# Tuning an antibody against an SCP2 domain

A lysine on one helix of our target reaches toward the antibody's light chain, with a greasy patch of methionines and a phenylalanine beside it. The target is an SCP2 domain-containing protein from Chloroflexota, and the binder is an antibody Fv. Nothing here has been made or tested in a lab: all structures and binding effects are predictions.

Target: MPPTIKELMTEVIKTAFVPEKAAGVDTVVQFKFTGSQASDWFVVIKDQTCECTEGLHASPRMTMTADSDDYIKIATGEMDATMAFMKGKVKVAGDMGVALSMGKYFKFGKES

Starting design: VH: EVQLQESGTELVKPGASVKISCKASGYDLNEHIIHWVKQRPEQGLEWIGYIFPLLGAIKYNEKFKVKATLTADQSSSTAYMQLNSLTSEDSAVYFCKRVILFQPAIEYWGQGTTLTVSS VL: DIELTQSPSSLSASLGGKVTITCKASQDIEKELGWYQHKPGKGPRLLIHYASSLLPGIPSRFRGSGSGRDYSFSISNLEGGDIATYYCLQYFNLLTFGGGTKLEIK

Predicted structure:
């Protein structure tokens, strides 16, 4: 069974977070999911921890928008993350530097 | 504006290796995804693979996984493709293509590097 | 692996005419298909992405259509500058080019 968006944002994202790569980071990223599991979640990265909360943040540094099914495929490794960004499956608004850095803070999929 | 500088024409012997470069001036390599494409008259265009230096992500066409090694040098804004164990089938024009992350419809293509493998 | 079967491999047509090229994928690629023009001595040029969306600066006489596995590309009102080899490219799962279509104008 593939994970739900709620499971990804409440459980998996914490496991994927790499605190060693987030030294000095203090940022907020908004996720906006569309499609079958439409919902909004924001992630606060601060003091080498990440906290994910359902809802809209008042002032995120960057917003990522994706179809929920596509995001699940990315998170499970079924869809290549770089290709997903290249073909526009993940839309980004706001601080592009934060968007580029998100890949450093999270290790998607299992360690090989 | 992105300008691409590639290796020029390469003439090499069978069994050797060659390293082809693709340099972009005035731009940070971290923002680019670099694809490599092989062209032979009878075979058309073939995608070899990509490298995304910011994340250290590399993907290969399975056909080229042993033949090609993709690397990048961020300090010089240069992407490289090494081709190993050269045969006459490796004689081709090789293109680099740079795609800017978040603007994927915008593509920058090099002029091509002609590789000739002859005994 | 996703295969693209592009047809025909070559075409000959008259100035002002119309040509159509087809590209069939081995599976549903959800319109994640582009069309390239390639002229000798130059890098390929992306004309159409997402099956039917023209890139900025590309004349509307170039058209793409299709869904699922079946895609087509046409050029109307042919000009001498259209002499090239044309390729489809799928980007649904990694990248695969079609075999190409060489266009000549008599």
């Amino acid at each position: 069974m593939p994970p739900t968006i709620k499971e990804l944002m409440t459980e998996v994202i914490k496991t994927a977070f790499v605190p060693e790569k987030a030294a000095g980071v203090d940022t907020v990223v908004q996720f906006k999911f569309t499609g079958s599991q439409a919902s909004d979640w924001f992630v606060v990265i601060k003091d080498q921890t990440c906290e994910c909360t359902e809802g809209l943040h008042a002032s995120p540094r960057m917003t990522m928008t994706a179809d929920s099914d596509d995001y699940i495929k990315i998170a499970t490794g079924e869809m290549d993350a770089t290709m997903a960004f290249m073909k526009g499956k993940v839309k980004v608004a706001g601080d592009m530097g934060v968007a580029l850095s998100m890949g450093k803070y999270f290790k998607f999929g299992k360690e090989s | 504006e992105v300008q691409l500088q590639e290796s020029g024409t390469e003439l090499v012997k069978p069994g050797a290796s060659v390293k082809i470069s693709c340099k972009a001036s005035g731009y940070d390599l971290n923002e680019h995804i670099i694809h490599w494409v092989k062209q032979r008259p009878e075979q058309g265009l073939e995608w070899i693979g990509y490298i995304f230096p910011l994340l250290g992500a590399i993907k290969y066409n399975e056909k080229f996984k042993v033949k090609a090694t993709l690397t990048a040098d961020q300090s010089s804004s240069t992407a490289y493709m090494q081709l190993n164990s050269l045969t006459s089938e490796d004689s081709a024009v090789y293109f680099c293509k740079r795609v800017i992350l978040f603007q994927p419809a915008i593509e920058y293509w090099g002029q091509g590097t002609t590789l000739t493998v002859s005994s | 692996d996703i295969e693209l079967t592009q047809s025909p491999s070559s075409l000959s047509a008259s100035l002002g005419g119309k040509v159509t090229i087809t590209c069939k994928a081995s599976q549903d690629i959800e319109k994640e298909l582009g069309w390239y023009q390639h002229k000798p001595g130059k890098g390929p040029r992306l004309l159409i992405h997402y099956a039917s969306s023209l890139l900025p600066g590309i004349p509307s006489r170039f058209r793409g259509s299709g869904s699922g596995r079946d895609y087509s590309f046409s050029i109307s009102n042919l000009e001498g500058g259209d002499i090239a080899t044309y390729y489809c490219l799928q980007y649904f799962n990694l990248l695969t080019f079609g075999g190409g279509t060489k266009l000549e104008i008599k």

That lysine is K87, and the patch includes M83, F85 and M86. Numbering runs sequentially along each chain, and antibody residues are labelled heavy or light. Each trial mutates the parent sequence, meaning the best design so far.

## Trial 1: Heavy 33

The mutation is I to V at heavy position 33, in CDR-H1, where isoleucine rests against the target's T82 and M86. The variant's predicted grip is tighter than before, and it becomes the parent sequence.

Valine keeps only M86, but heavy F52 now reaches F85 and heavy L101 reaches M86, while heavy P104 leaves it. Trimming a methyl group may let the neighbouring loops settle onto the patch.

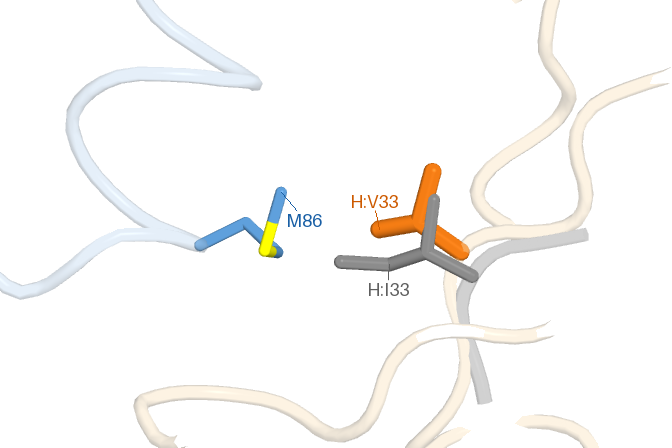
Heavy I to V at position 33 beside M86, with the old side chain gray, the new one orange and the target blue. Throughout, dashed lines are the polar contacts of just the one model drawn; the discussion ignores those that don't recur across predictions.

## Trial 2: Heavy 52 and light 91

This trial pairs F to L at heavy position 52 with Y to D at light position 91. The phenylalanine, in CDR-H2, touches T82 and F85. The tyrosine, in CDR-L3, lies against K87 and hydrogen-bonds to it through its own backbone. Predicted binding is about the same, so the parent sequence stays.

The antibody docks differently, however. Heavy L52 meets P3, while light D91 contacts M79 and the backbone of D80. A similar result can hide a different interface.

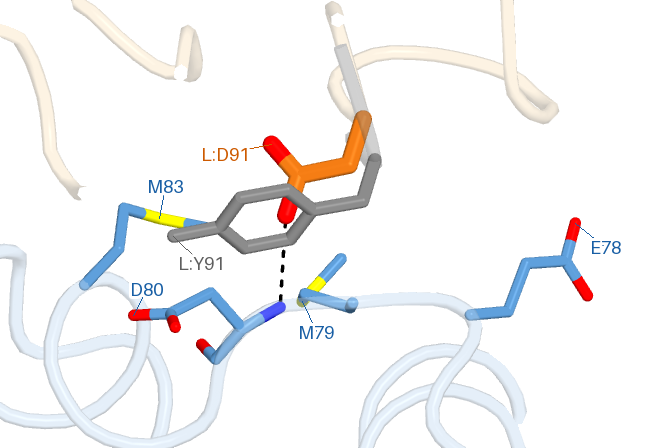
Light Y to D at position 91, with target E78, M79, D80 and M83.

## Trial 3: Heavy 50

Here the mutation is Y to H at heavy position 50, in CDR-H2. Tyrosine hydrogen-bonds to D80 and T82 and nestles against both, as well as M83. The modelled interface is plausibly less stable, and tyrosine stays.

Histidine still touches T82 and M83 but loses the hydrogen bonds. It is probably too short to put a polar group where the hydroxyl sat.

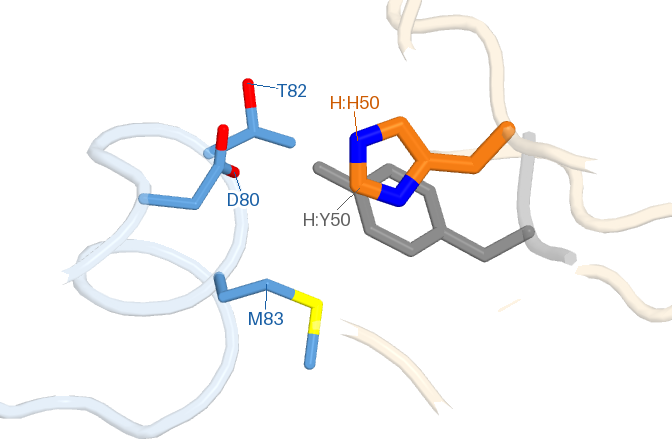
Heavy Y to H at position 50, with target D80, T82 and M83.

## Trial 4: Light 94

In CDR-L3, a leucine leaning on D80 and M83 changes: L to N at light position 94. The computed grip is far looser, and the mutation is dropped.

No reliable docking emerges, so there are no new contacts to read. A polar amide is likely a poor cover for the methionine.

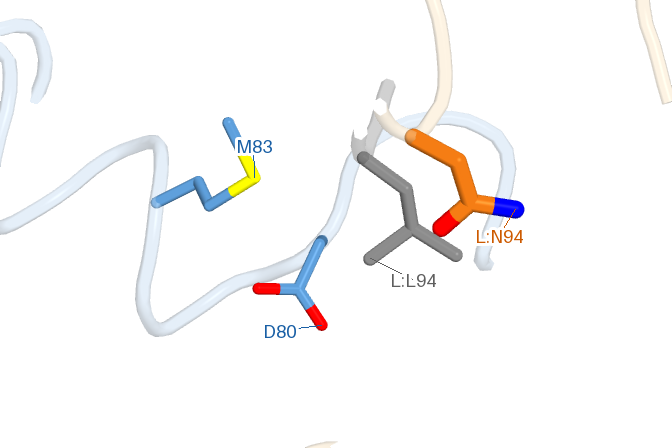
Light L to N at position 94, with target D80 and M83.

## Trial 5: Heavy 52 and 101

F to L at heavy position 52 returns, now with L to I at heavy position 101, in CDR-H3. The phenylalanine touches T82 and F85, and the leucine touches F85 and M86. This variant is a weaker predicted binder than the parent sequence, which stays.

The antibody shifts, taking heavy L52 to P3 and heavy I101 to V12, A75 and F108. Both trials with L52 move the antibody, hinting that the aromatic ring helps position it, though neither tests that mutation alone.

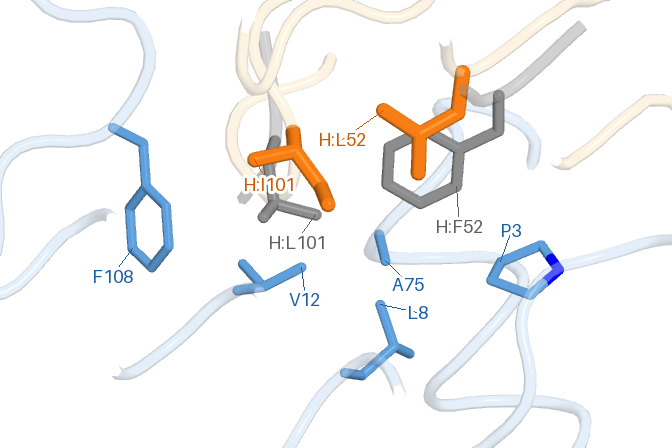
Heavy L to I at position 101 and F to L at position 52, with target P3, L8, V12, A75 and F108.

## Trial 6: Light 91 and 93

CDR-L3 takes two mutations: Y to H at light position 91 and N to L at light position 93. The tyrosine contacts K87, and the asparagine hydrogen-bonds to the backbone of D80. The interface is predicted to be far less stable, and neither is kept.

The complex has no dependable arrangement. Leucine's side chain cannot hydrogen-bond, which may matter, but the two effects cannot be separated.

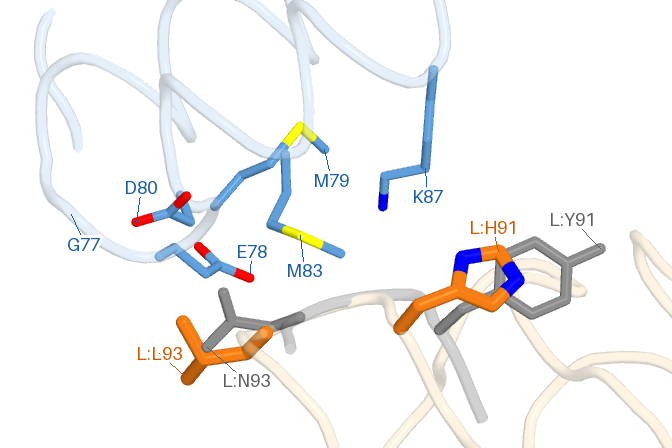
Light Y to H at position 91 and N to L at position 93, with target residues including D80 and K87.

## Trial 7: Heavy 104

The mutation is P to Y at heavy position 104, where the CDR-H3 proline sits against K87. The expected grip is much looser, so proline stays.

The variant's placement is uncertain. Tyrosine adds bulk and removes a backbone constraint, and either could disturb the loop.

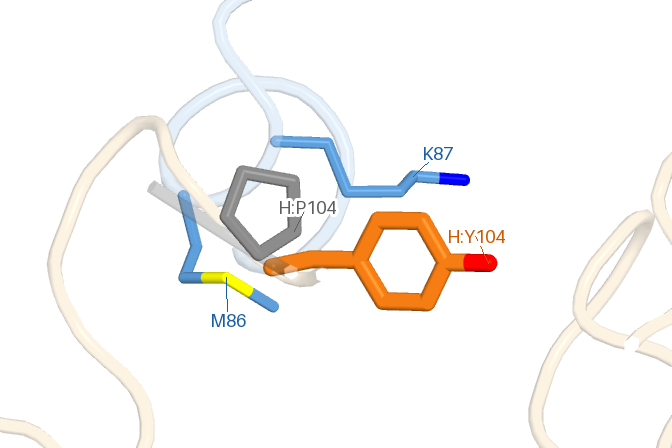
Heavy P to Y at position 104, with target M86 and K87.

## Trial 8: Heavy 54 and 102

Two charges arrive together: L to K at heavy position 54 and F to E at heavy position 102. The CDR-H2 leucine touches the target's L100. The CDR-H3 phenylalanine touches F85 and G88, and its backbone bonds to that of M86. The variant is a stronger predicted binder and becomes the parent sequence.

The contacts do little to explain this. Heavy K54 only grazes L100, heavy E102 only grazes M86, and heavy V99 and L101 lose hydrophobic contacts, although light N93 gains E78 and M79. Glutamate may suit the nearby target lysines, but neither mutation can claim the credit alone.

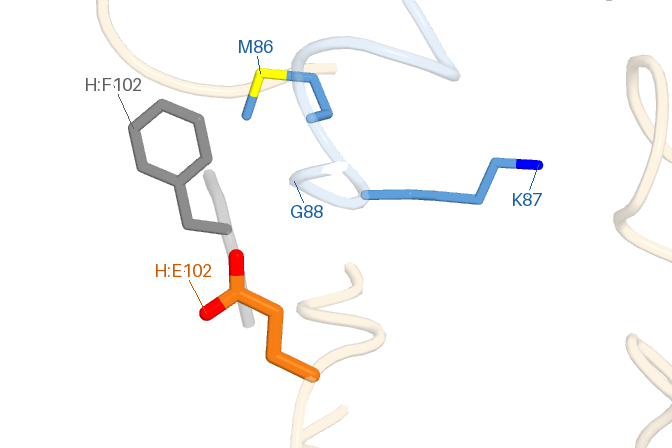
Heavy F to E at position 102, with target M86, K87 and G88.

## Trial 9: Heavy 102 and light 32

This trial combines E to F at heavy position 102 with E to D at light position 32. The heavy glutamate brushes M86, while the light one, in CDR-L1, forms salt bridges with K87 and K89. The computed interface is far less stable, and both glutamates stay.

No trustworthy docking results. Phenylalanine was tolerated in earlier parents, so aspartate's shorter reach is a suspect, though an unproven one.

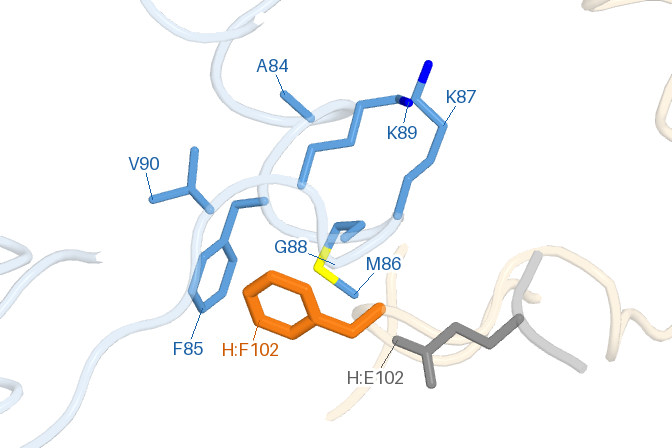
Heavy E to F at position 102, with the target stretch from A84 to V90.

## Trial 10: Light 32

The glutamate bridging K87 and K89 now changes alone: E to L at light position 32. The predicted grip is far looser, and the parent sequence stands.

The antibody finds no convincing position. Leucine offers the lysines no countercharge, and together with trial 9, this suggests a need for both charge and length.

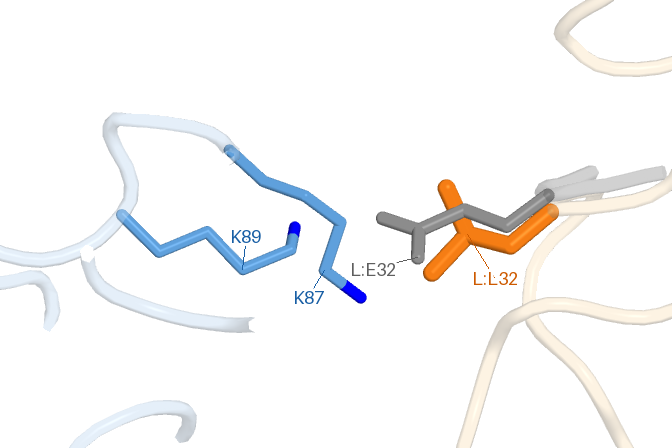
Light E to L at position 32, with target K87 and K89.

## Trial 11: Heavy 101

The mutation is L to I at heavy position 101, where leucine now rests on K87. Modelled binding is essentially unchanged, so leucine stays.

Isoleucine touches F85 and M86, and heavy E102 gains a backbone bond to M86, without a net benefit. Either hydrophobic isomer seems acceptable in this parent.

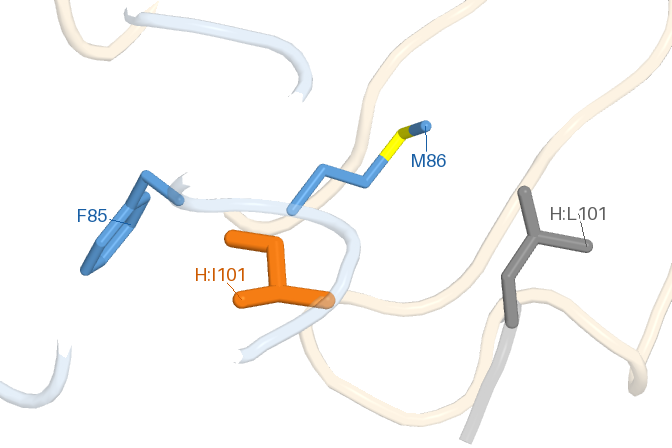
Heavy L to I at position 101, with target F85 and M86.

## Trial 12: Heavy 35 and 102

Two valines go in: H to V at heavy position 35 and E to V at heavy position 102. The histidine touches M83, and the glutamate skims M86. The expected interface is much less stable, and both mutations are discarded.

The docking is too uncertain to interpret. A gap beside M83 or the lost charge could be responsible.

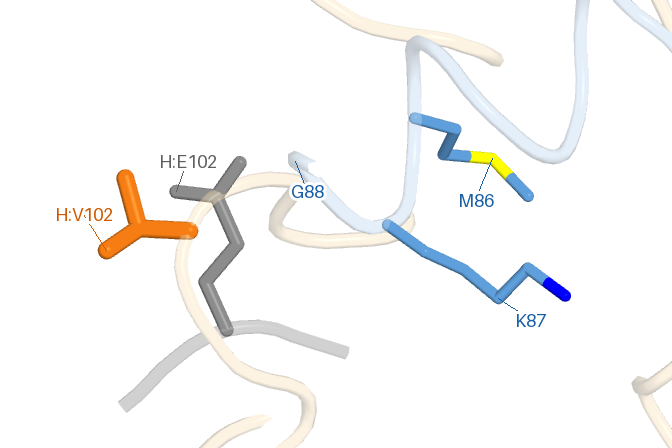
Heavy E to V at position 102, with target M86, K87 and G88.

## Trial 13: Heavy 102

The lone mutation is E to Y at heavy position 102, replacing a residue in only faint contact with M86. The computed grip is far looser, so glutamate stays.

No credible complex forms, and the old contact does not explain why. Since phenylalanine fit here before heavy K54 arrived, bulk alone is an unlikely cause. The negative charge may matter particularly in this parent.

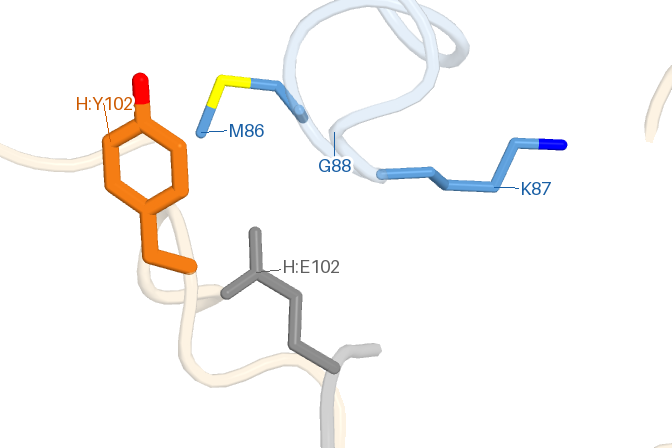
Heavy E to Y at position 102, with target M86, K87 and G88.

## Trial 14: Light 91

Y to D at light position 91 now appears by itself, at a residue whose backbone bonds to K87. The variant is predicted to bind more strongly and becomes the parent sequence.

Aspartate keeps that bond, although light F92 loses its own. Heavy L101 regains F85 and M86, and heavy E102 bonds to the M86 backbone. A smaller, acidic residue near K87 may help CDR-H3 settle. The neutral result in trial 2 involved another parent and an accompanying mutation.

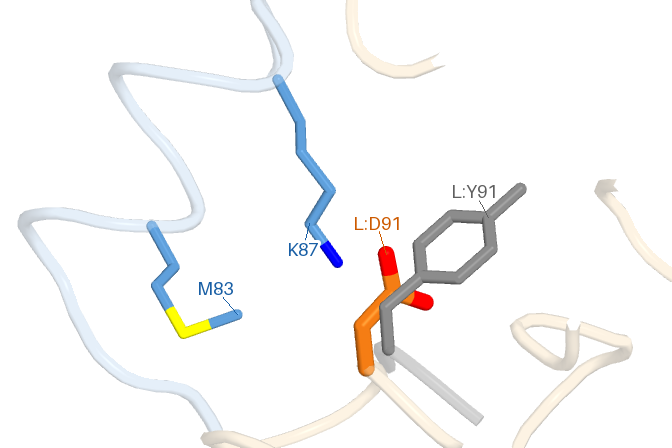
Light Y to D at position 91, with target M83 and K87.

## Trial 15: Heavy 50

Y to F at heavy position 50 removes the hydroxyl from a residue that hydrogen-bonds to D80 and T82 and touches M83. The modelled interface is plausibly less stable, and tyrosine stays.

Phenylalanine contacts T82, M83 and M86 but makes no hydrogen bonds. As with histidine, a ring without that well-placed hydroxyl appears insufficient.

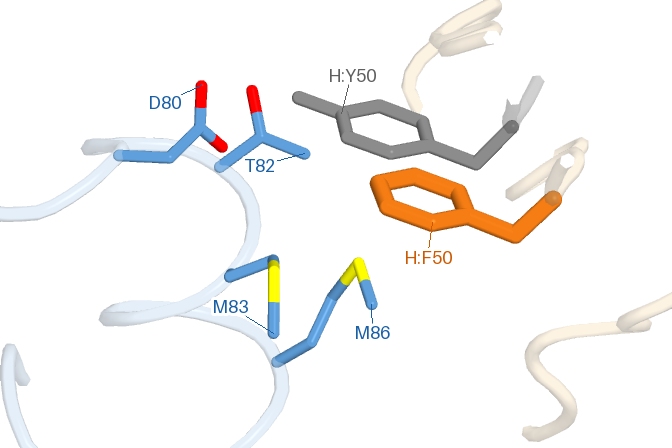
Heavy Y to F at position 50, with target D80, T82, M83 and M86.

## What this target wants

The best design comes from trial 14 and carries heavy V33, K54 and E102, plus light D91. Its predicted binding is far better than the starting design's, with a confidently modelled interface.

Final design: VH: EVQLQESGTELVKPGASVKISCKASGYDLNEHVIHWVKQRPEQGLEWIGYIFPKLGAIKYNEKFKVKATLTADQSSSTAYMQLNSLTSEDSAVYFCKRVILEQPAIEYWGQGTTLTVSS VL: DIELTQSPSSLSASLGGKVTITCKASQDIEKELGWYQHKPGKGPRLLIHYASSLLPGIPSRFRGSGSGRDYSFSISNLEGGDIATYYCLQDFNLLTFGGGTKLEIK

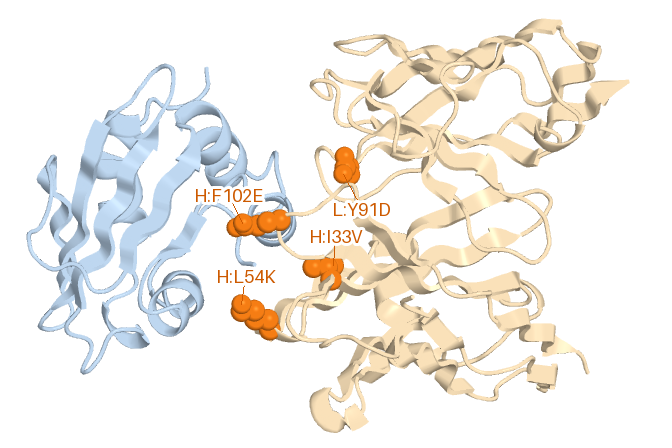
The final complex, with the target pale blue, the binder pale orange and the mutated side chains as orange spheres.

The predictions favor a hydrophobic centre with charged partners around it. Heavy V33, F52 and L101 cover M86, with the latter two also reaching F85, and isoleucine is tolerated at heavy 101. The target's D80 takes a hydrogen bond from heavy Y50, a salt bridge from heavy K59, a backbone hydrogen bond from light N93 and packing from light L94.

Near the target's lysines, the predictions favor acidic side chains. Light E32 bridges K87 and K89, light D91 holds K87 through its backbone, and heavy E102 pairs with the target's K91 in the final model.

They argue against losing the hydroxyl at heavy 50, putting a polar residue like asparagine at light 94, swapping heavy P104 for a bulky ring, or replacing light E32 or heavy E102 with uncharged residues in this design.